A binder for this site must cover exposed nonpolar side chains while accommodating the acidic and basic residues around them. The target is a MafI family immunity protein from Bacteroidota, and the site spans helices and loops, where backbone groups are also available for hydrogen bonding.

Target sequence: MKTLVNALLRLIEIAKILGLDDRDLENAKEFLMHNEFGLCFDTIITQMYEYDIEIDNDFYESISKIGERMNLKQESYSFMKELIRDESNVPKPVKDELARIIAGLIE

The starting binder is an antibody Fv: VH: QVQLVQSGAEVKKPGASVKVSCKASGYTFTSGDMHWVRQAPGQGLEWMGYINPNNGDTNYHQNFKDRVTMTRDTSISTAYMELSRLRSDDTAVYYCARNSWGSVRFYNLDPWGQGTTVTVSS VL: DIVMSQSPSSLSASVGDRVTITCKSSQSYSGELLLSMLVAWYQQKPGKSPKLLIYWASYRESGVPDRFSGSGSGTDFTLTISSLQPEDFATYYCQQLALPLTFGQGTKLEIK

This is the structural model for those sequences.
């Protein structure tokens, strides 16, 4: 519970860094504060898709692991594969943070 | 190899305008914001603003917004900065610099152009 | 605007010395972890444009020697050069990464 809350808070920060609109970030955080973890996650990933925010394969794998931890069906997030670019703009600090999030979730 | 090549030195009188160019190569010009930073002789770095080369949107520092215009020509991968109503304290080296991660909202600048010296004297 | 205060303003050192340059911001960007680390460091040699060394407090840019390291978070940041080389004598600037971008006033590192 607290591990998942922390992971979603970190994902909100990552989404902000990657350029997701502040309105969508605020909506995601509002869902999280009301324990709507699925809606929080869904808001982040669907709005990243809507704005065509580029990712890489490592990012997608991290999203996939978060979705699995939340017991979501793969089709709830697999559309994110369409954002994968060979020359993506995912900064190394973001990838390192995602790895830390995943490490915390699999304990 | 990513390069930013700027136009040559300019000497101007007070009240005139100057337009500095910055030609980009080695990356997709429209993929990242172009920033302008100046450095007065013997002094530090002062951020002036940026342009989004994809749509032409600009963000100017408050100190320059009345006098600066940033534009671009995507057909030749070139950004421009024009400063009007020049004063002697506008004497500086003017740099263009790319946001190293394109569309992210936090800006570390790499690479920088070679700089353009603008001298304003009567 | 966020004010970035560097110290010292100048520093004399010998080849092989370890040096530390500090930078304090007047406020931190809101947030934790990554959002508290929004500082970059630049090296500028006379007559040359600045060169990015460190981004996000501690990440070394590609091609920057291992002797350069950065640390800090919130409002207090440091650049460390572990063993000075002749080519390291330059002016160093910190920068906070949010708009409007602001730079420290610089630290001139000179040969002793």

Numbering is sequential along each chain. All structures and binding outcomes here are computational estimates, and none has been measured. Each trial modifies the reference, the best design so far, which stays unchanged unless a variant outranks it.

## Trial 1

What does light-chain Tyr59→Phe do in CDR-L2?

Prediction: The variant ranks far lower. The tyrosine lies against target Lys92, Pro93 and Asp96 and hydrogen-bonds to Asp96. Phenylalanine lacks only the hydroxyl yet yields no reliable pose, suggesting that this bond is an important anchor.

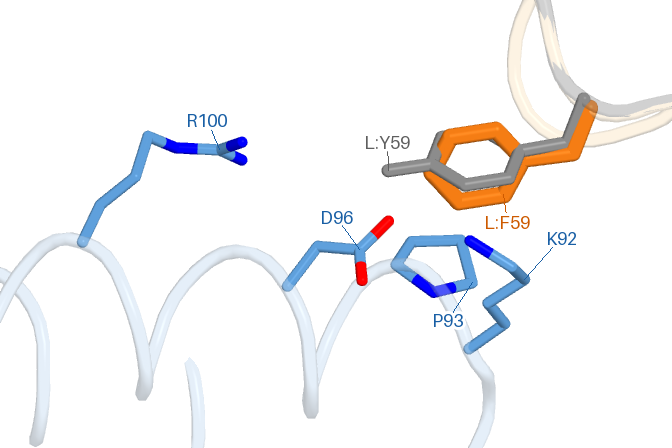
Light-chain Tyr59→Phe is overlaid on the reference pose, old side chain gray and new orange, with target Lys92, Pro93 and Asp96 in blue. Throughout, dashed lines are the polar contacts of just the one model drawn; some don't hold up in repeat predictions, and the text doesn't count them.

## Trial 2

How do light-chain Glu32→Pro and Tyr55→Phe fare together?

Prediction: The modelled interface deteriorates sharply. In the reference, the backbone of Glu32 in CDR-L1 hydrogen-bonds to target Glu13, and framework Tyr55 touches target Pro93. The variant has no dependable placement. Proline lacks an amide hydrogen and could disrupt that backbone bond, but either replacement may be responsible.

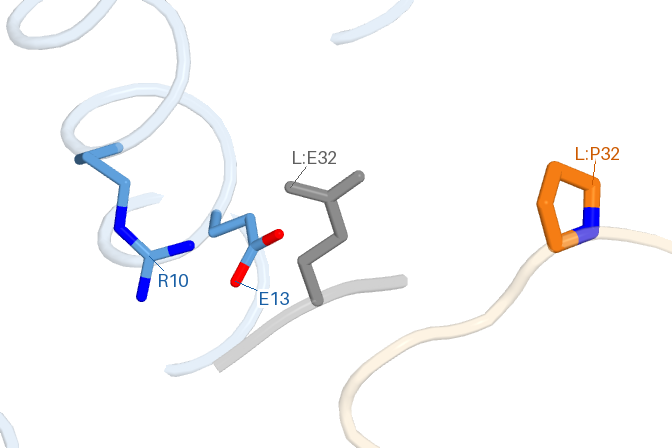
Light-chain Glu32→Pro is overlaid on the reference pose near target Arg10 and Glu13.

## Trial 3

What follows from heavy-chain Trp101→Asn with light-chain Tyr59→Ile?

Prediction: This pair ranks far lower, and its pose is uncertain. Asparagine removes the broad CDR-H3 ring resting on target Pro91, while isoleucine cannot hydrogen-bond to target Asp96. Trial 1 suggests that the latter loss could suffice.

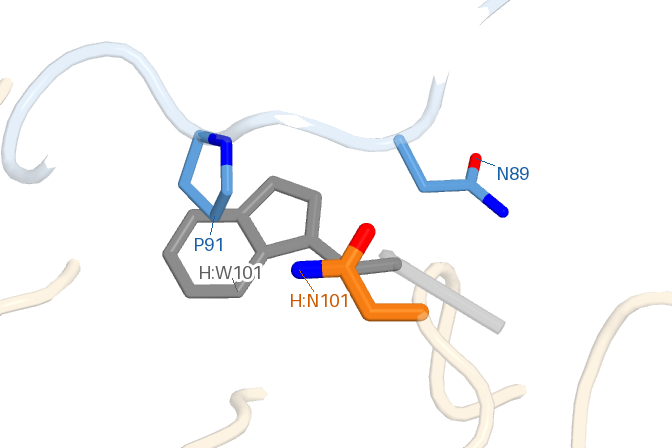
Heavy-chain Trp101→Asn is overlaid on the reference pose beside target Asn89 and Pro91.

## Trial 4

Where do heavy-chain Trp101→Leu and Arg105→Tyr place the design?

Prediction: It ranks far below the reference, with no clear docking position. Arg105 in CDR-H3 forms a salt bridge with target Asp22 and hydrogen-bonds to the target backbone at Lys16 and Leu20. Neutral tyrosine probably cannot reproduce that network, and leucine offers target Pro91 less surface than tryptophan. Their effects cannot be separated.

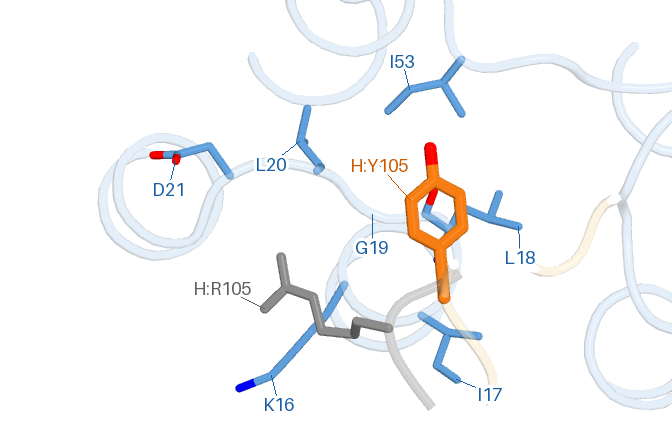
Heavy-chain Arg105→Tyr is overlaid on the reference pose near target Lys16 through Asp21.

## Trial 5

What happens with light-chain Leu35→Tyr and Tyr55→Phe?

Prediction: The modelled interface deteriorates greatly, leaving no trustworthy pose. Leu35 in CDR-L1 fits against target Glu13 and Ile17, where tyrosine may be too bulky. However, Tyr55→Phe, beside target Pro93, also occurs in trial 2 and could explain both results.

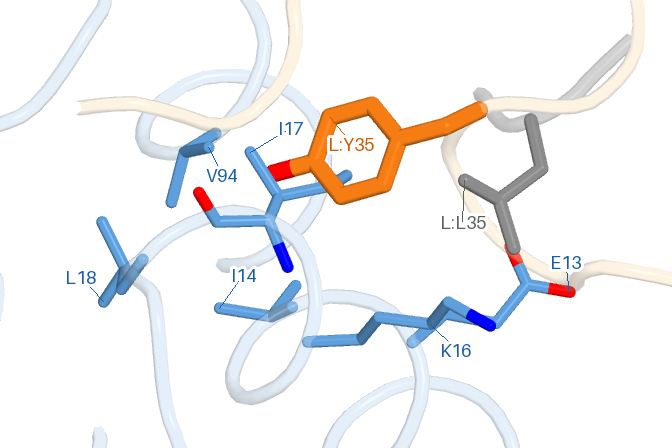
Light-chain Leu35→Tyr is overlaid on the reference pose near target Glu13, Lys16 and Ile17.

## Trial 6

What is the effect of heavy-chain Gly32→His and Val104→Lys?

Prediction: The design ranks higher, and both replacements enter the reference. Valine in CDR-H3 only grazes target Ile17, Leu18 and Asn89, whereas lysine hydrogen-bonds to the Leu18 backbone. Heavy-chain Trp101 gains a bond to the target Asn89 backbone, and heavy-chain Tyr107 meets target Pro91. Position 32 in CDR-H1 makes no consistent contact before or after. This trial alone cannot assign the credit.

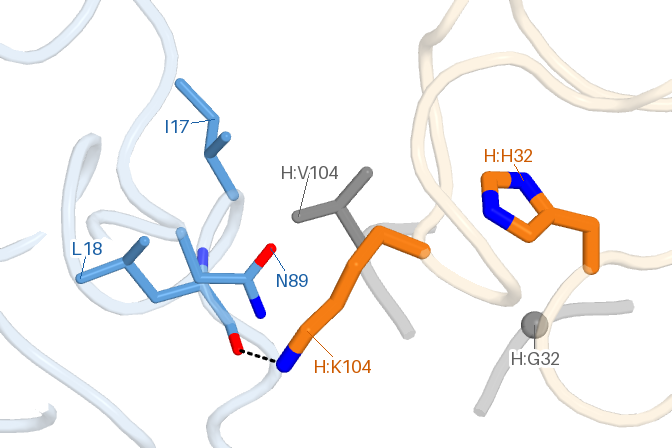
Heavy-chain Val104→Lys and Gly32→His appear with target Ile17, Leu18 and Asn89.

## Trial 7

What does the reversal heavy-chain Lys104→Val do alone?

Prediction: The ranking is essentially unchanged, and the reference keeps lysine. Valine trades the bond to target Leu18 for nonpolar contact with target Ile17 and Pro91. Heavy-chain Trp101 and Tyr107 lose their recent gains, while heavy-chain Thr28 and Arg105 gain hydrogen bonds. The tie points to heavy-chain His32 as the likely source of the previous improvement, although its contacts do not explain why.

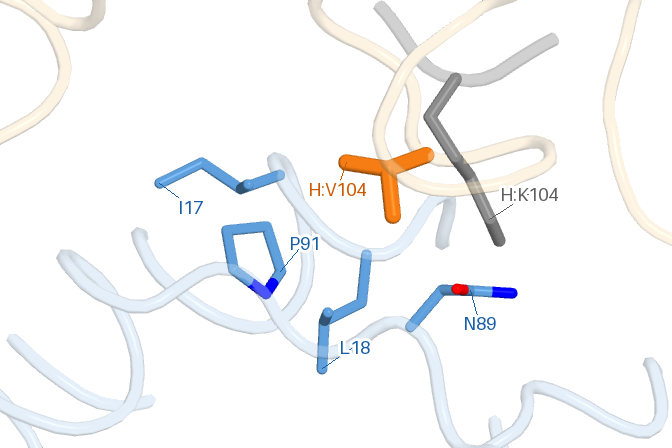
Heavy-chain Lys104→Val appears with target Ile17, Leu18, Asn89 and Pro91.

## Trial 8

How does heavy-chain Trp101→Asp with light-chain Glu32→Ser compare?

Prediction: It ranks much lower and cannot be placed reliably. The reference tryptophan covers target Ile17, Leu18, Asn89 and Pro91, a largely nonpolar patch that probably suits aspartate poorly. Serine removes a negative charge near target Glu13 but may also sacrifice contact there. Neither effect is isolated.

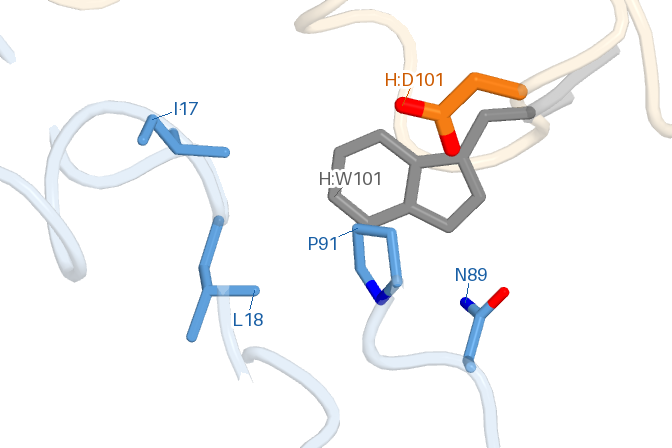
Heavy-chain Trp101→Asp is overlaid on the reference pose near target Ile17, Leu18, Asn89 and Pro91.

## Trial 9

What comes of light-chain Leu34→Ala in CDR-L1?

Prediction: The modelled interface deteriorates severely, and the pose is unresolved. Leucine contacts target Ile17 and Glu97 while its backbone bonds to target Glu13. Alanine retains the backbone groups, so lost side-chain packing is the likelier cause.

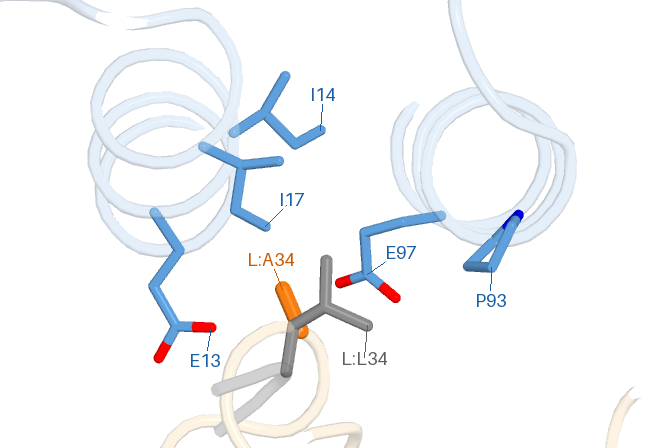
Light-chain Leu34→Ala is overlaid on the reference pose near target Glu13, Ile17 and Glu97.

## Trial 10

How do light-chain Tyr29→Gln and Tyr59→Val perform?

Prediction: Together they rank far lower, without a credible pose. They remove a CDR-L1 ring lying along target Lys16 and the tyrosine bonded to target Asp96. The latter loss may be enough, so the importance of light-chain Tyr29 remains open.

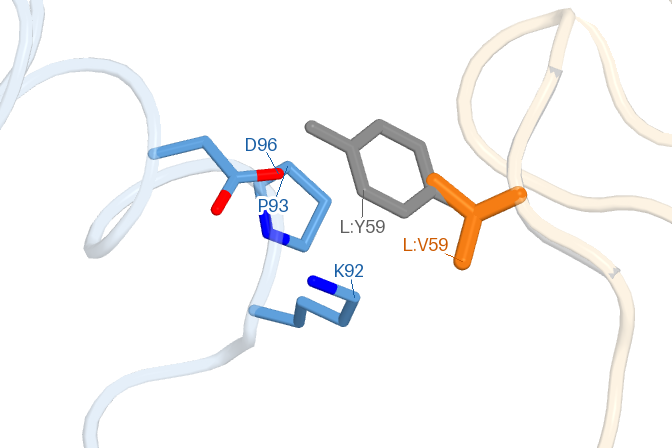
Light-chain Tyr59→Val is overlaid on the reference pose beside target Lys92, Pro93 and Asp96.

## Trial 11

What results from light-chain Leu34→Pro with Tyr59→Leu?

Prediction: The variant ranks much lower, and its placement is unclear. Proline may disturb both the backbone bond to target Glu13 and the packing against target Ile17 and Glu97. Leucine offers target Asp96 no hydroxyl. Both positions are sensitive individually, so either could account for the drop.

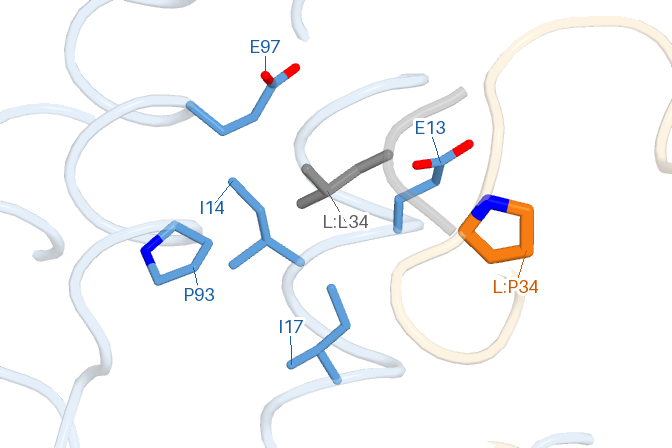
Light-chain Leu34→Pro is overlaid on the reference pose near target Glu13, Ile17 and Glu97.

## Trial 12

Where does light-chain Glu32→Trp with Tyr59→Phe rank?

Prediction: It falls far below the reference, with no settled pose. Tryptophan removes the like-charge pairing with target Glu13, but phenylalanine again forfeits the bond to target Asp96. Since Tyr59→Phe is costly alone, this says little about the tryptophan.

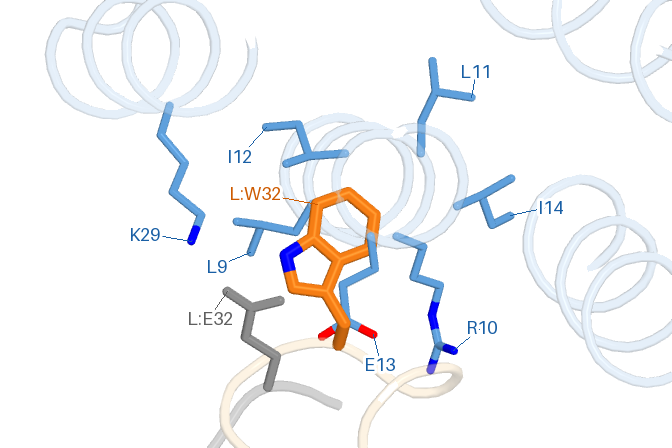
Light-chain Glu32→Trp is overlaid on the reference pose near target Arg10, Glu13 and Lys29.

## Trial 13

What do light-chain Leu33→Pro and Met37→Lys do in CDR-L1?

Prediction: The modelled interface improves, and both replacements carry forward. Position 33 exchanges a backbone bond to target Glu13 for packing against target Arg10, while neither residue at 37 contacts the target consistently. Heavy-chain Lys104 shifts its hydrogen bond from the target backbone at Leu18 to that at Glu54, and heavy-chain Thr28 bonds to target Glu87. Proline may steady the loop, but neither replacement is tested alone.

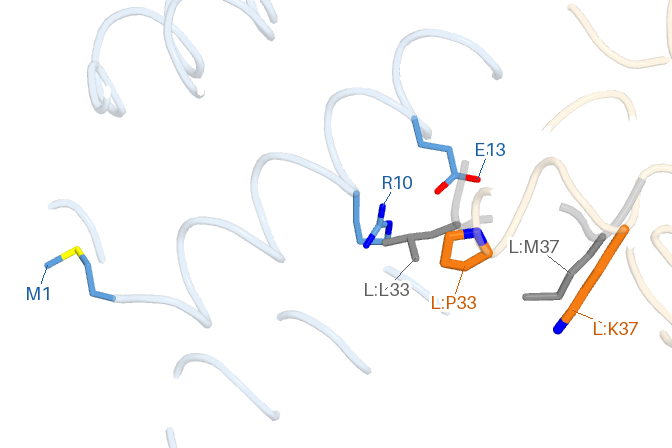
Light-chain Leu33→Pro and Met37→Lys appear with target Met1, Arg10 and Glu13.

## Trial 14

How does heavy-chain Ser100→Leu in CDR-H3 fare?

Prediction: It ranks higher and becomes the reference. Both side chains merely brush target Asn89, so direct contact does not explain the gain. Heavy-chain Lys104 adds a bond to the target Ser88 backbone and heavy-chain Arg105 settles against target Ile17 and Gly19, while light-chain Leu34 loses contact with that isoleucine. The replacement may act by reshaping CDR-H3.

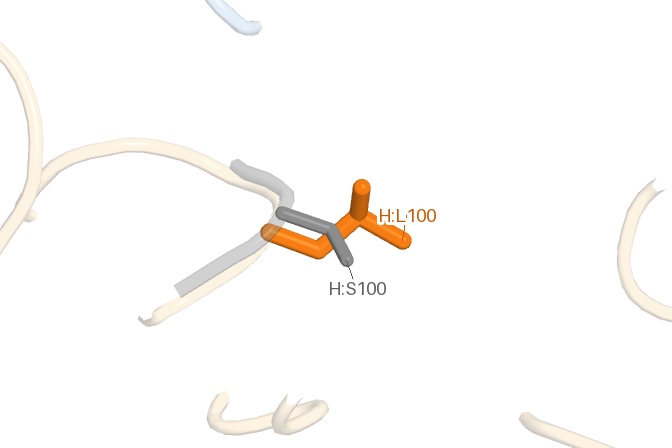
Heavy-chain Ser100→Leu is shown with no target residue close enough to draw.

## Trial 15

What follows from heavy-chain Lys104→Glu with light-chain Pro33→Leu?

Prediction: The modelled interface deteriorates sharply. Lysine lies against target Leu18 and Asn89 and bonds to the target backbone at Glu54 and Ser88. Glutamate, which cannot donate such bonds, makes no lasting contact. The restored leucine touches target Arg10, Glu13 and Glu97 and regains its backbone bond. Glutamate is thus the likelier cause, though it is not isolated.

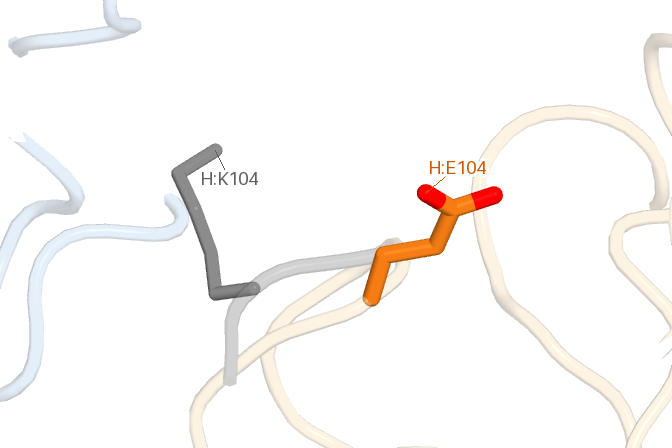
Heavy-chain Lys104→Glu is shown with the reference overlaid on the new pose and no target residue close enough to draw.

## Trial 16

What happens with heavy-chain Lys104→Leu and light-chain Glu32→Ile?

Prediction: The pair ranks far lower and yields no convincing pose. Leucine cannot reproduce lysine's hydrogen bonds, and isoleucine alters the contact with target Glu13. Because valine is tolerated at heavy-chain 104 in trial 7, lost charge alone is a doubtful explanation. The since-altered loops or the isoleucine may matter.

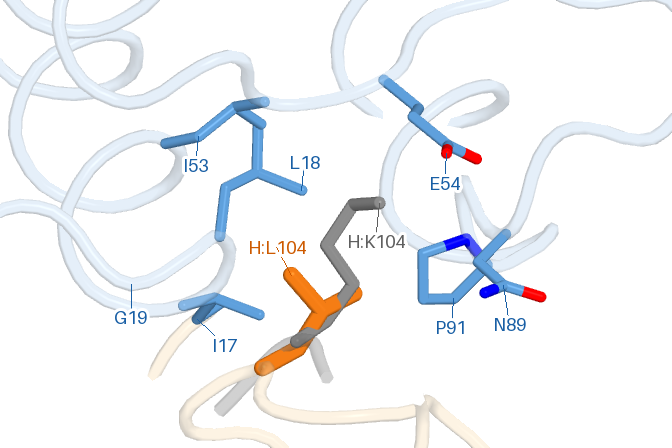
Heavy-chain Lys104→Leu appears with target Leu18, Glu54 and Asn89.

## The overall best design

The design from trial 14 is best and ranks far above the start, with a confidently predicted interface. It carries heavy-chain Gly32→His, Ser100→Leu and Val104→Lys, and light-chain Leu33→Pro and Met37→Lys.

Final sequence: VH: QVQLVQSGAEVKKPGASVKVSCKASGYTFTSHDMHWVRQAPGQGLEWMGYINPNNGDTNYHQNFKDRVTMTRDTSISTAYMELSRLRSDDTAVYYCARNLWGSKRFYNLDPWGQGTTVTVSS VL: DIVMSQSPSSLSASVGDRVTITCKSSQSYSGEPLLSKLVAWYQQKPGKSPKLLIYWASYRESGVPDRFSGSGSGTDFTLTISSLQPEDFATYYCQQLALPLTFGQGTKLEIK

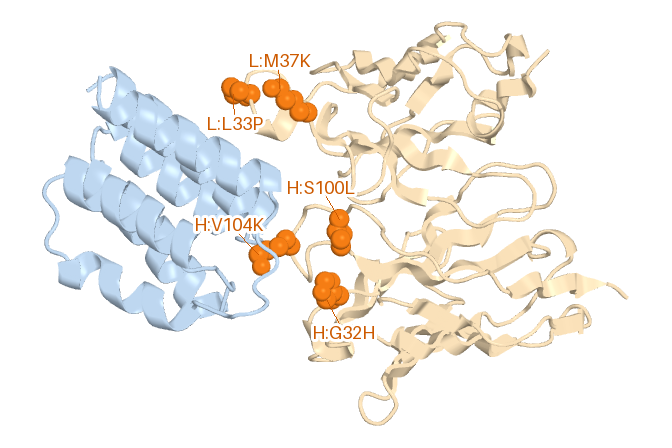
The final complex shows the target in pale blue, the binder in pale orange and side chains differing from the start as orange spheres.

## What the predictions favor

The clearest preferences are for light-chain Tyr59, whose hydroxyl reaches target Asp96, and the nonpolar bulk of light-chain Leu34, against target Arg10, Glu13, Ile14 and Glu97. Heavy-chain Leu100 and probably His32 also help, apparently indirectly, and light-chain Pro33 and Lys37 are favored as a pair.

With less certainty, the predictions favor aromatic rings over target Pro91 and Pro93, supplied by heavy-chain Trp101 and Phe106 and light-chain Tyr55 and Trp56. They also favor aliphatic light-chain Leu35 against target Ile17, and long hydrogen-bond donors, heavy-chain Lys104 and Arg105, facing the target's loop backbones, although valine serves about as well at 104 in an earlier design.

Avoid removing the light-chain Tyr59 hydroxyl or shortening light-chain Leu34. Smaller residues at heavy-chain 101, glutamate or leucine at heavy-chain 104, and replacements of light-chain Glu32 or Tyr55 also look unfavorable, but that evidence comes only from paired replacements.